Student: The target is a Sigma-70-like protein from Streptomycetaceae.

Target sequence: MHGVCTTLPAAPSAEDVYLAECRRRAVRETVAALPGRCPELIAALAEDPPPTYRELSERLGMPRGSIGPTRSRCLACLRTLLHAERYP

Starting binder: SPVTRAELEATRELLLLMLATFRRARREAGRVPPQEIADARTEHRIMAIVYGAMDRQYRRQLRQ

The two are predicted to dock like this:
Amino acid sequence: MHGVCTTLPAAPSAEDVYLAECRRRAVRETVAALPGRCPELIAALAEDPPPTYRELSERLGMPRGSIGPTRSRCLACLRTLLHAERYP
Amino acid sequence: SPVTRAELEATRELLLLMLATFRRARREAGRVPPQEIADARTEHRIMAIVYGAMDRQYRRQLRQ
């Protein structure tokens, strides 16, 4: 473990840090493996500030009316795949 | 598929853990490349979006 253990209260353990890093990697890798436009759509939704649906439509070449349904499908797929990694 | 309370709670705890460990890593590393910070923030936001969608679905299930 790189770094110094401190007296700060409620600090996460080394195991907690490892598990969180594994989860972050899993999120990154799973998003990249999603089908269709999902990787680009999800990456855009995570921007700060997030783009409007008009901006997403223009950037992704998607009809504005399809963004909501596509977002829902992409998030459901991502949830399912991240859940499957916990239960092989 | 329906969102269970257990799944929602587990996802919330993981999200909080990701945030806490990110804060710890920044304190202990001293210098973290800006791209690593941006990447970690993005991954956390993605999980927050997933959690929000699950929470909204769970609330709808309770009303049915």

Tutor: Every structure and effect discussed here is a computational prediction, with no experiment to confirm it.

Student: What does Val3Asp do in the binder?

Tutor: Val3, in the binder's opening loop, rests against target Arg79. The mutation is predicted to destabilize the complex. Asp3 finds no lasting partner, and binder Ser1 and Pro2 lose their backbone hydrogen bonds to Arg79. Valine's packing probably holds the loop in place, so valine stays.

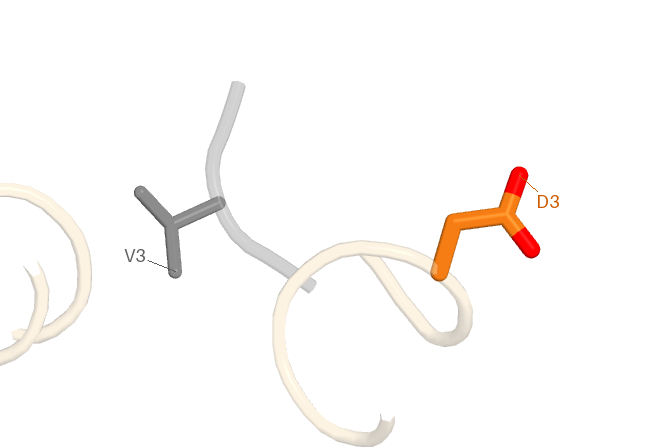
Val3Asp, with the old binder laid onto the new pose, shows the old side chain in gray and the new in orange; target residues, blue in close-ups, are too distant to appear. The close-ups each come from a single predicted structure, whose polar contacts are dashed; the text follows the consensus of the predictions, so the two can differ.

Student: And Arg24Ile, in the binder's first helix?

Tutor: Binder Arg24 hydrogen-bonds to the backbone of target Pro12 and lies against both Pro12 and Val17. Predicted stability hardly changes, and the mutation is not kept. Isoleucine still touches Pro12, which suggests that the hydrogen bond is dispensable.

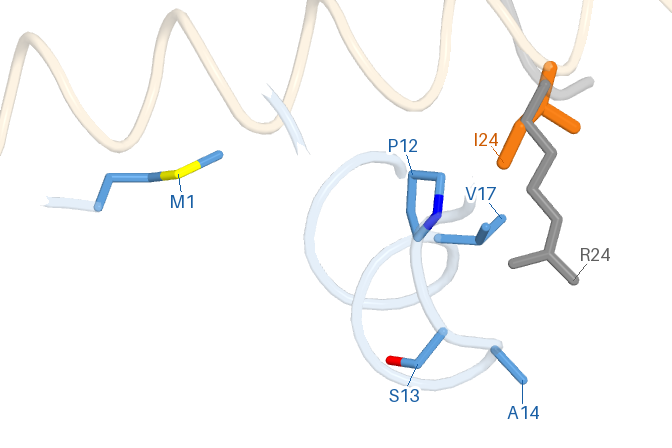
Arg24Ile is shown with target Pro12, Ser13, Ala14 and Val17.

Student: What about Arg56Trp, in the second helix?

Tutor: Arg56 sits near target Arg71, one positive charge beside another. The variant is predicted to be about as stable as the baseline, the best design so far, so arginine remains. Tryptophan removes the like-charge pairing but makes no steady contact; the repulsion may have cost little.

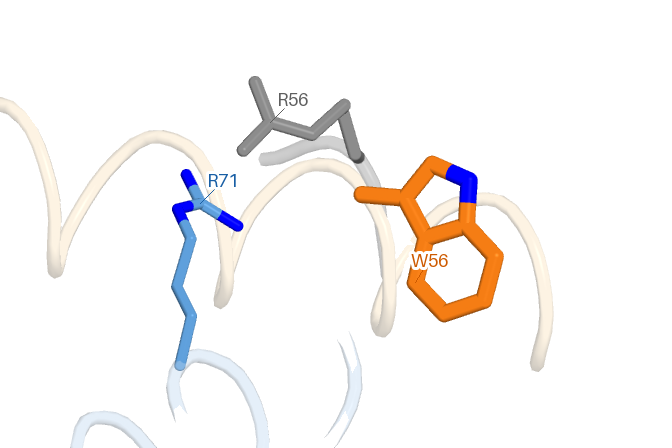
Arg56Trp appears beside target Arg71.

Student: Back in the loop, how does Pro2Glu fare?

Tutor: Pro2 hydrogen-bonds to target Arg79 through its backbone. The mutation is predicted neither to stabilize nor to destabilize the complex, and is set aside. Glu2 makes the same bond, as one might expect of a contact that does not use the side chain.

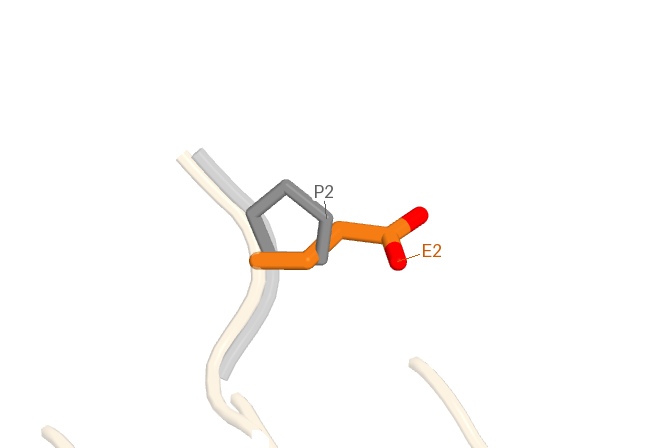
Pro2Glu is shown with no target residue near enough to draw.

Student: Suppose Phe22Asp and Arg45Leu come together?

Tutor: Phe22, in the first helix, only grazes target Arg24. Arg45, in the second, lies against target Ala46 and Asp48 and forms a salt bridge with the latter. The pair is predicted to destabilize the complex severely and is dropped. No reliable pose emerges, so the new contacts are unknown. Losing the positive charge or the aromatic ring could matter, but neither mutation can be singled out.

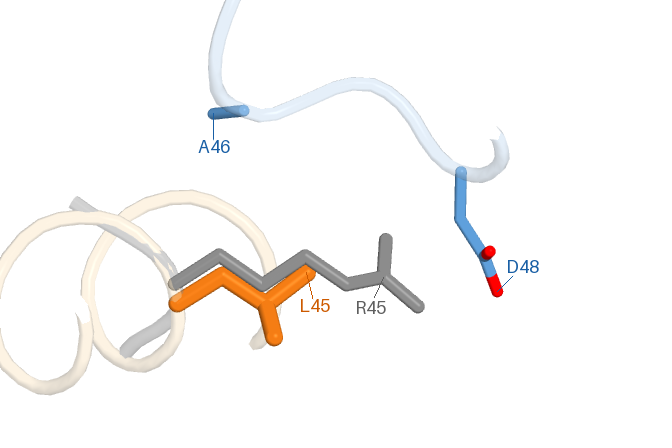
Arg45Leu is shown near target Ala46 and Asp48, with the variant laid onto the earlier design's pose.

Student: What happens with Ala40Ile?

Tutor: Ala40, in the second helix, scarcely reaches target Arg24. This mutation is predicted to stabilize the complex, and it enters the baseline. Isoleucine packs against that arginine. An arginine has a long hydrocarbon stem beneath its charged tip, and a larger nonpolar neighbour plausibly covers it better.

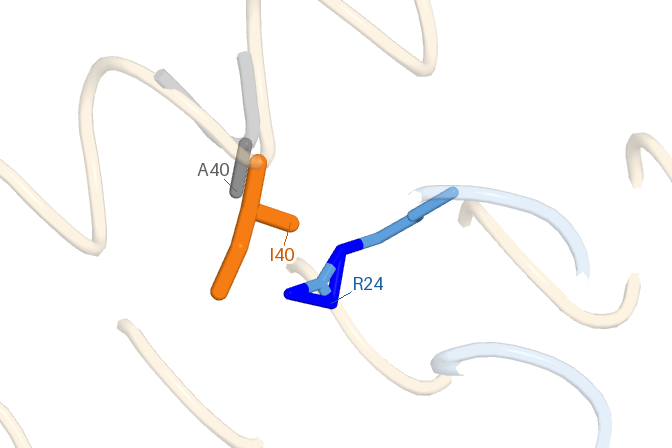
Ala40Ile is drawn with target Arg24.

Student: How about Glu7Tyr?

Tutor: Glu7, early in the first helix, forms a salt bridge with target Arg79 and both touches and hydrogen-bonds to target His83. A large destabilization is predicted, so glutamate stays. Tyrosine lies against target His83 and Tyr87, but the bridge is gone, as is the bond from binder Pro2 to Arg79. A bulky, uncharged ring may unsettle the arrangement around that arginine.

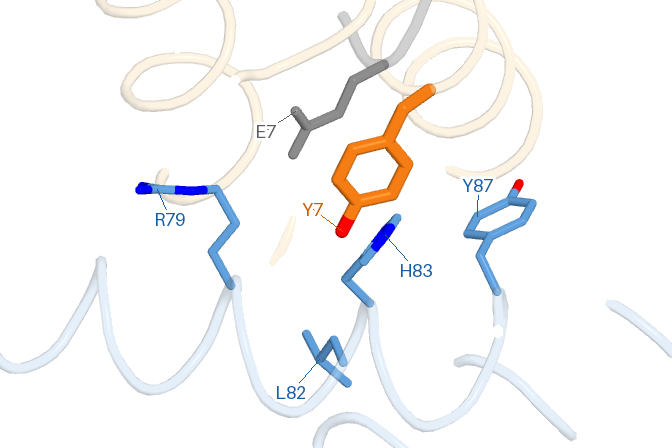
Glu7Tyr is shown among target Arg79, Leu82, His83 and Tyr87.

Student: What does Arg45Lys do?

Tutor: In this baseline, Arg45 hydrogen-bonds to the backbone of target Ala46 and Glu47 and leans on Ala46 and Asp48. The complex is predicted to be about equally stable, and arginine is retained. Lysine keeps only the Ala46 contact, so a long, positive side chain may be enough without those hydrogen bonds.

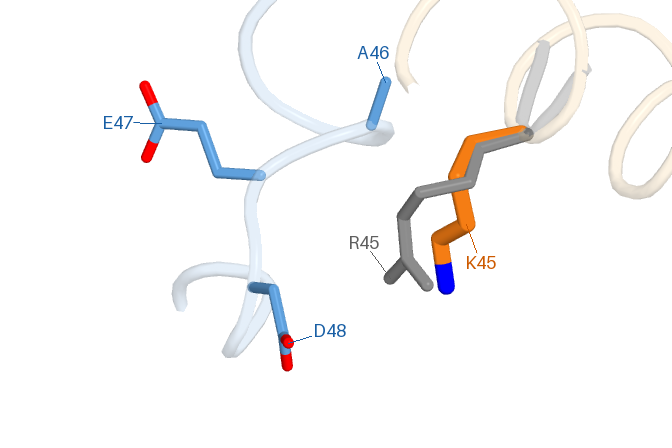
Arg45Lys appears with target Ala46, Glu47 and Asp48.

Student: And Met18His together with Glu28Asn?

Tutor: Both are in the first helix, where Met18 just brushes target Arg24 and Glu28 has no steady partner on the target. Together they are predicted to stabilize the complex, and both join the baseline. His18 packs against target Arg23 and Val27, while Asn28 makes no lasting contact. Binder Leu17 shifts onto target Arg23, and binder Glu36 gains a salt bridge to target Arg24. The contacts point toward histidine, but no variant separates the two mutations.

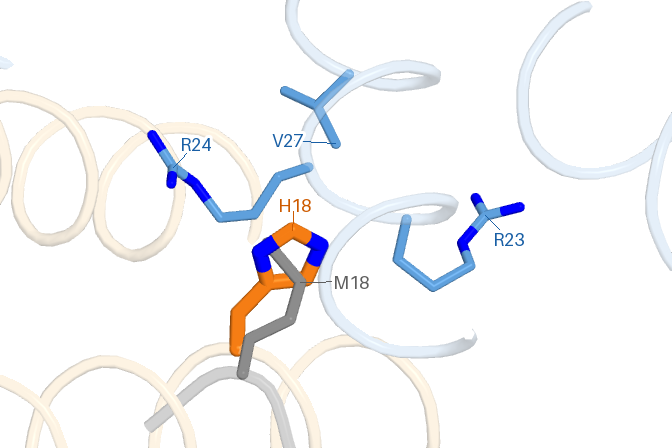
Met18His is shown with target Arg23, Arg24 and Val27.

Student: What comes of Asp39Trp?

Tutor: Asp39, in the second helix, makes only glancing contact with target Arg24. Tryptophan there is predicted to destabilize the complex and is not adopted. It reaches target Arg28, but other packing is lost, including binder His18 on target Arg23 and binder Glu43 on target Val27. The ring may displace its neighbours, and it also removes a negative charge near several arginines.

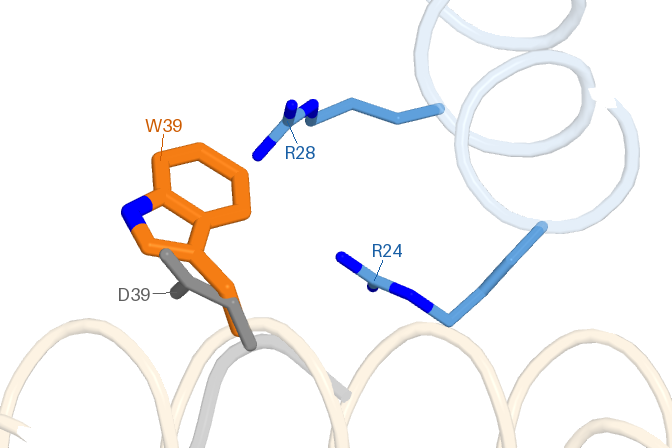
Asp39Trp is drawn beside target Arg24 and Arg28.

Student: What if the binder takes His18Glu?

Tutor: His18 rests on target Arg23 and Val27. The mutation is predicted to destabilize the complex strongly, so histidine stays. Glutamate only skims target Arg23 and Arg24 without forming a salt bridge, and binder Glu36 loses its own bridge. This position seems to reward packing more than a complementary charge.

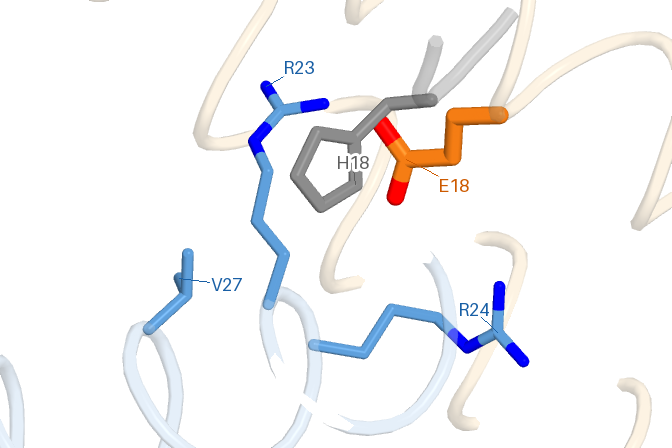
His18Glu appears with target Arg23, Arg24 and Val27.

Student: How does Thr21Val compare with the baseline?

Tutor: Thr21, in the first helix, is only in marginal contact with target Ala20 and Arg24. The prediction is a less stable complex, and threonine is kept. Valine's contacts are just as marginal, so they do not explain the result. The effect may be indirect, since binder His18 loses its packing on target Arg23 and binder Glu36 its bridge to target Arg24.

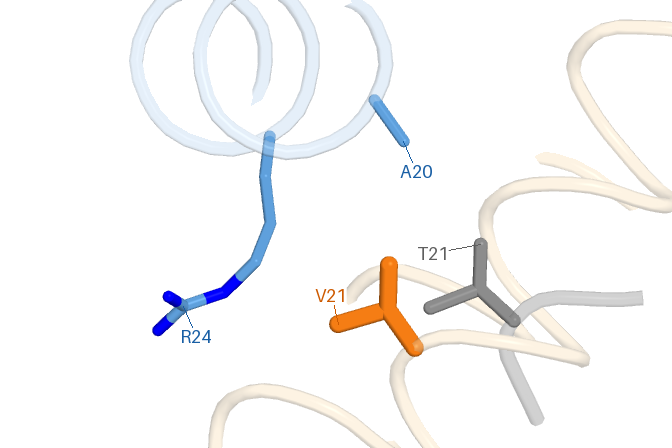
Thr21Val is shown near target Ala20 and Arg24.

Student: And Ile49Trp?

Tutor: Ile49, in the second helix, sits on a nonpolar patch formed by target Leu45, Ala46 and Leu75. This variant is predicted to destabilize the complex greatly and is discarded. Tryptophan touches target Ile42, Leu45, Arg71 and Leu75, yet distant contacts vanish, including binder Val3 on target Arg79 and binder His18 on target Arg23. An oversized side chain here probably shifts the whole binder.

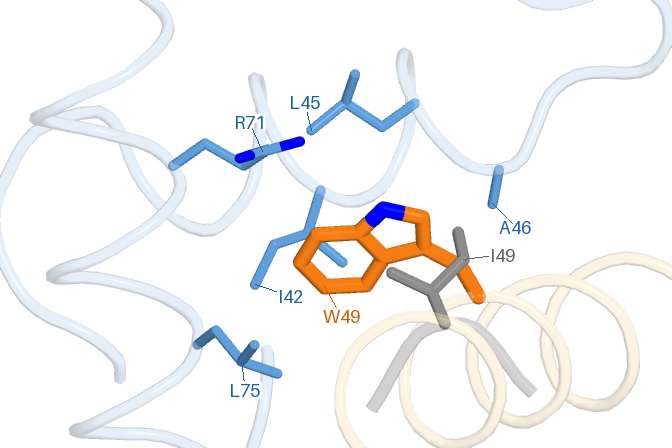
Ile49Trp is drawn among target Ile42, Leu45, Ala46, Arg71 and Leu75.

Student: What is the effect of Glu43Leu?

Tutor: Glu43, in the second helix, forms salt bridges with target Arg24 and Arg28 and packs against Arg24 and Val27. Predicted stability falls sharply, so glutamate remains. Leucine touches all of these residues but cannot pair with a charge, and the bridge from binder Glu36 disappears too. Here the negative charge appears to matter more than packing alone.

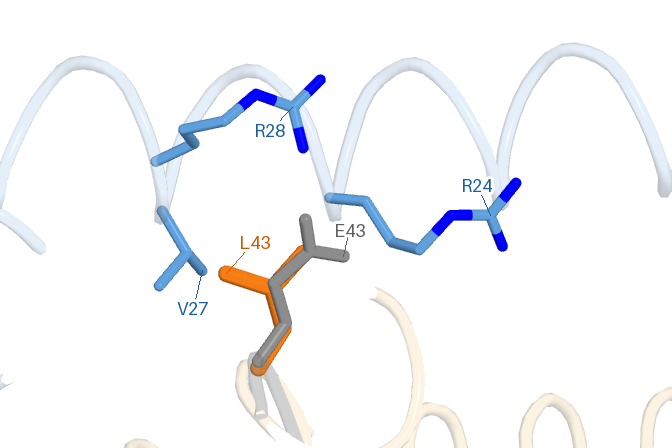
Glu43Leu is shown with target Arg24, Val27 and Arg28.

Student: How do Ile40Asp and Gln57Asp do together?

Tutor: Ile40 lies against target Arg24, while Gln57, farther along the second helix, hardly meets target Arg79. The combination is predicted to destabilize the complex, and neither is carried forward. Asp40 does form a salt bridge with target Arg24, but binder Glu36 loses its bridge to that residue, and Asp57 has no steady contact. Nonpolar packing may have been given up merely to exchange one bridge for another, though either mutation could be responsible.

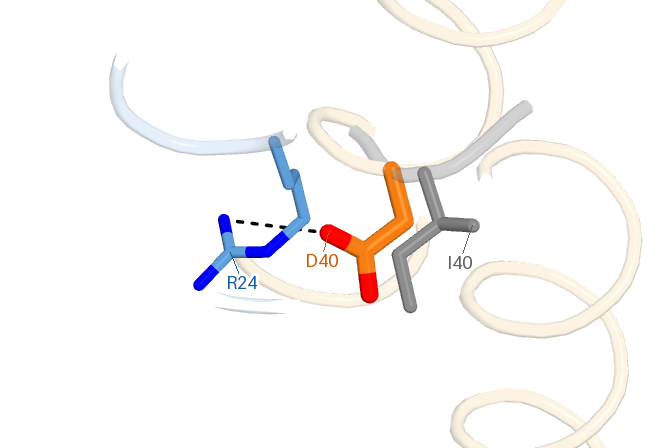
Ile40Asp appears beside target Arg24.

Student: And Ile40Trp?

Tutor: The starting point is again isoleucine against target Arg24. Tryptophan is predicted to destabilize the complex by a wide margin, so isoleucine stays. Despite its size, the ring only grazes that arginine, while binder Leu17 comes off target Arg23 and binder His18 off target Val27. The site seems to suit a medium-sized nonpolar group, with alanine too short and tryptophan too bulky.

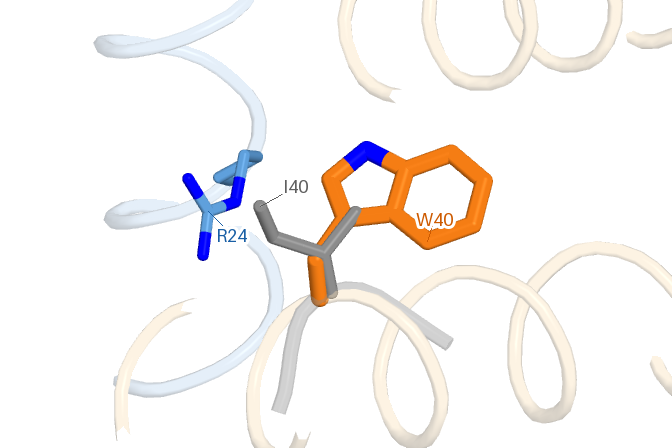
Ile40Trp is shown next to target Arg24.

Student: What about Glu7Asp with Gln57Glu?

Tutor: Glu7 bridges to target Arg79 and touches target His83; Gln57 only brushes Arg79. Essentially no change in stability is predicted, and the baseline stands. Asp7 lacks the bridge and scarcely reaches His83, Glu57 has no steady partner, and binder Pro2 loses its bond to Arg79. Glu7Tyr lost that bridge and bond too, so its penalty more likely reflects bulk or the missing negative charge, unless Gln57Glu compensates here.

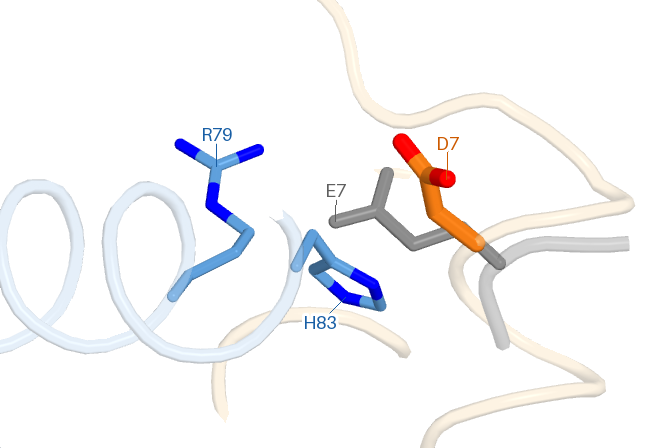
Glu7Asp is drawn with target Arg79 and His83.

Student: How does Ile49Leu turn out?

Tutor: Ile49 contacts target Leu45, Ala46 and Leu75. Leucine is predicted to stabilize the complex and becomes part of the baseline. It touches the same residues, and binder Ala53 now also meets target Leu75. With the same volume but different branching, leucine may let the helix settle more snugly.

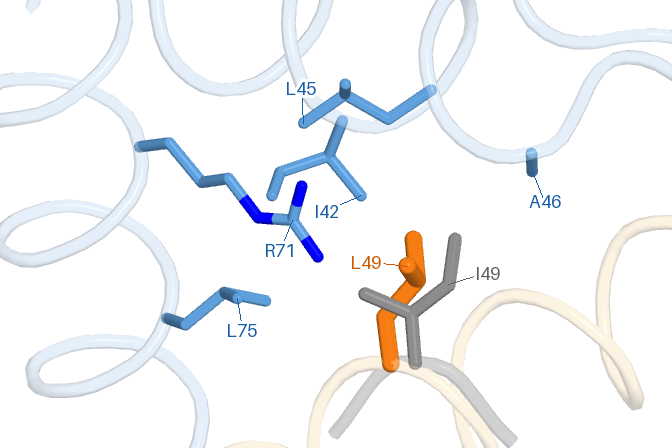
Ile49Leu is shown among target Ile42, Leu45, Ala46, Arg71 and Leu75.

Student: Which design ranks highest overall?

Tutor: The one carrying Met18His, Glu28Asn, Ala40Ile and Ile49Leu. Its complex is predicted to be far more stable than the starting one, and its interface is modelled with confidence.

Final binder: SPVTRAELEATRELLLLHLATFRRARRNAGRVPPQEIADIRTEHRIMALVYGAMDRQYRRQLRQ

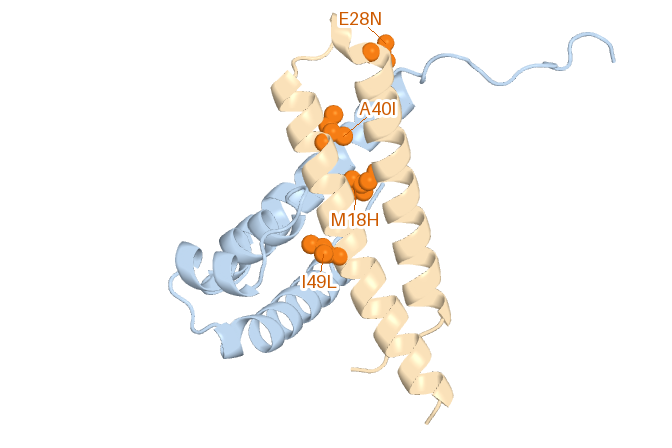
The whole final complex shows the target in pale blue and the binder in pale orange, with side chains that differ from the start as orange spheres.

Student: So what does this target want from a binder?

Tutor: Around the target's Arg23, Arg24, Val27 and Arg28, the predictions favor a mix of charge and packing. That means glutamate at binder position 43 for salt bridges, a medium-sized nonpolar residue such as isoleucine at 40, and histidine at 18, which arrived together with Asn28. Binder Thr21 and Asp39 are worth keeping despite their faint contacts.

On the target's nonpolar patch of Leu45, Ala46 and Leu75, they favor leucine at binder position 49. Binder Ile46, Met47 and Val50 extend the nonpolar packing, though no variant tests them, and position 45 accepts arginine or lysine. Near target Arg79, they favor valine at binder position 3 and an acidic residue at 7.

They weigh against tryptophan at binder positions 39, 40 and 49, tyrosine at 7, and leucine at 43. They also discourage adding an acid simply because a target arginine is nearby: at binder positions 3 and 18, and possibly 40, a side chain that packs well is predicted to give the more stable complex.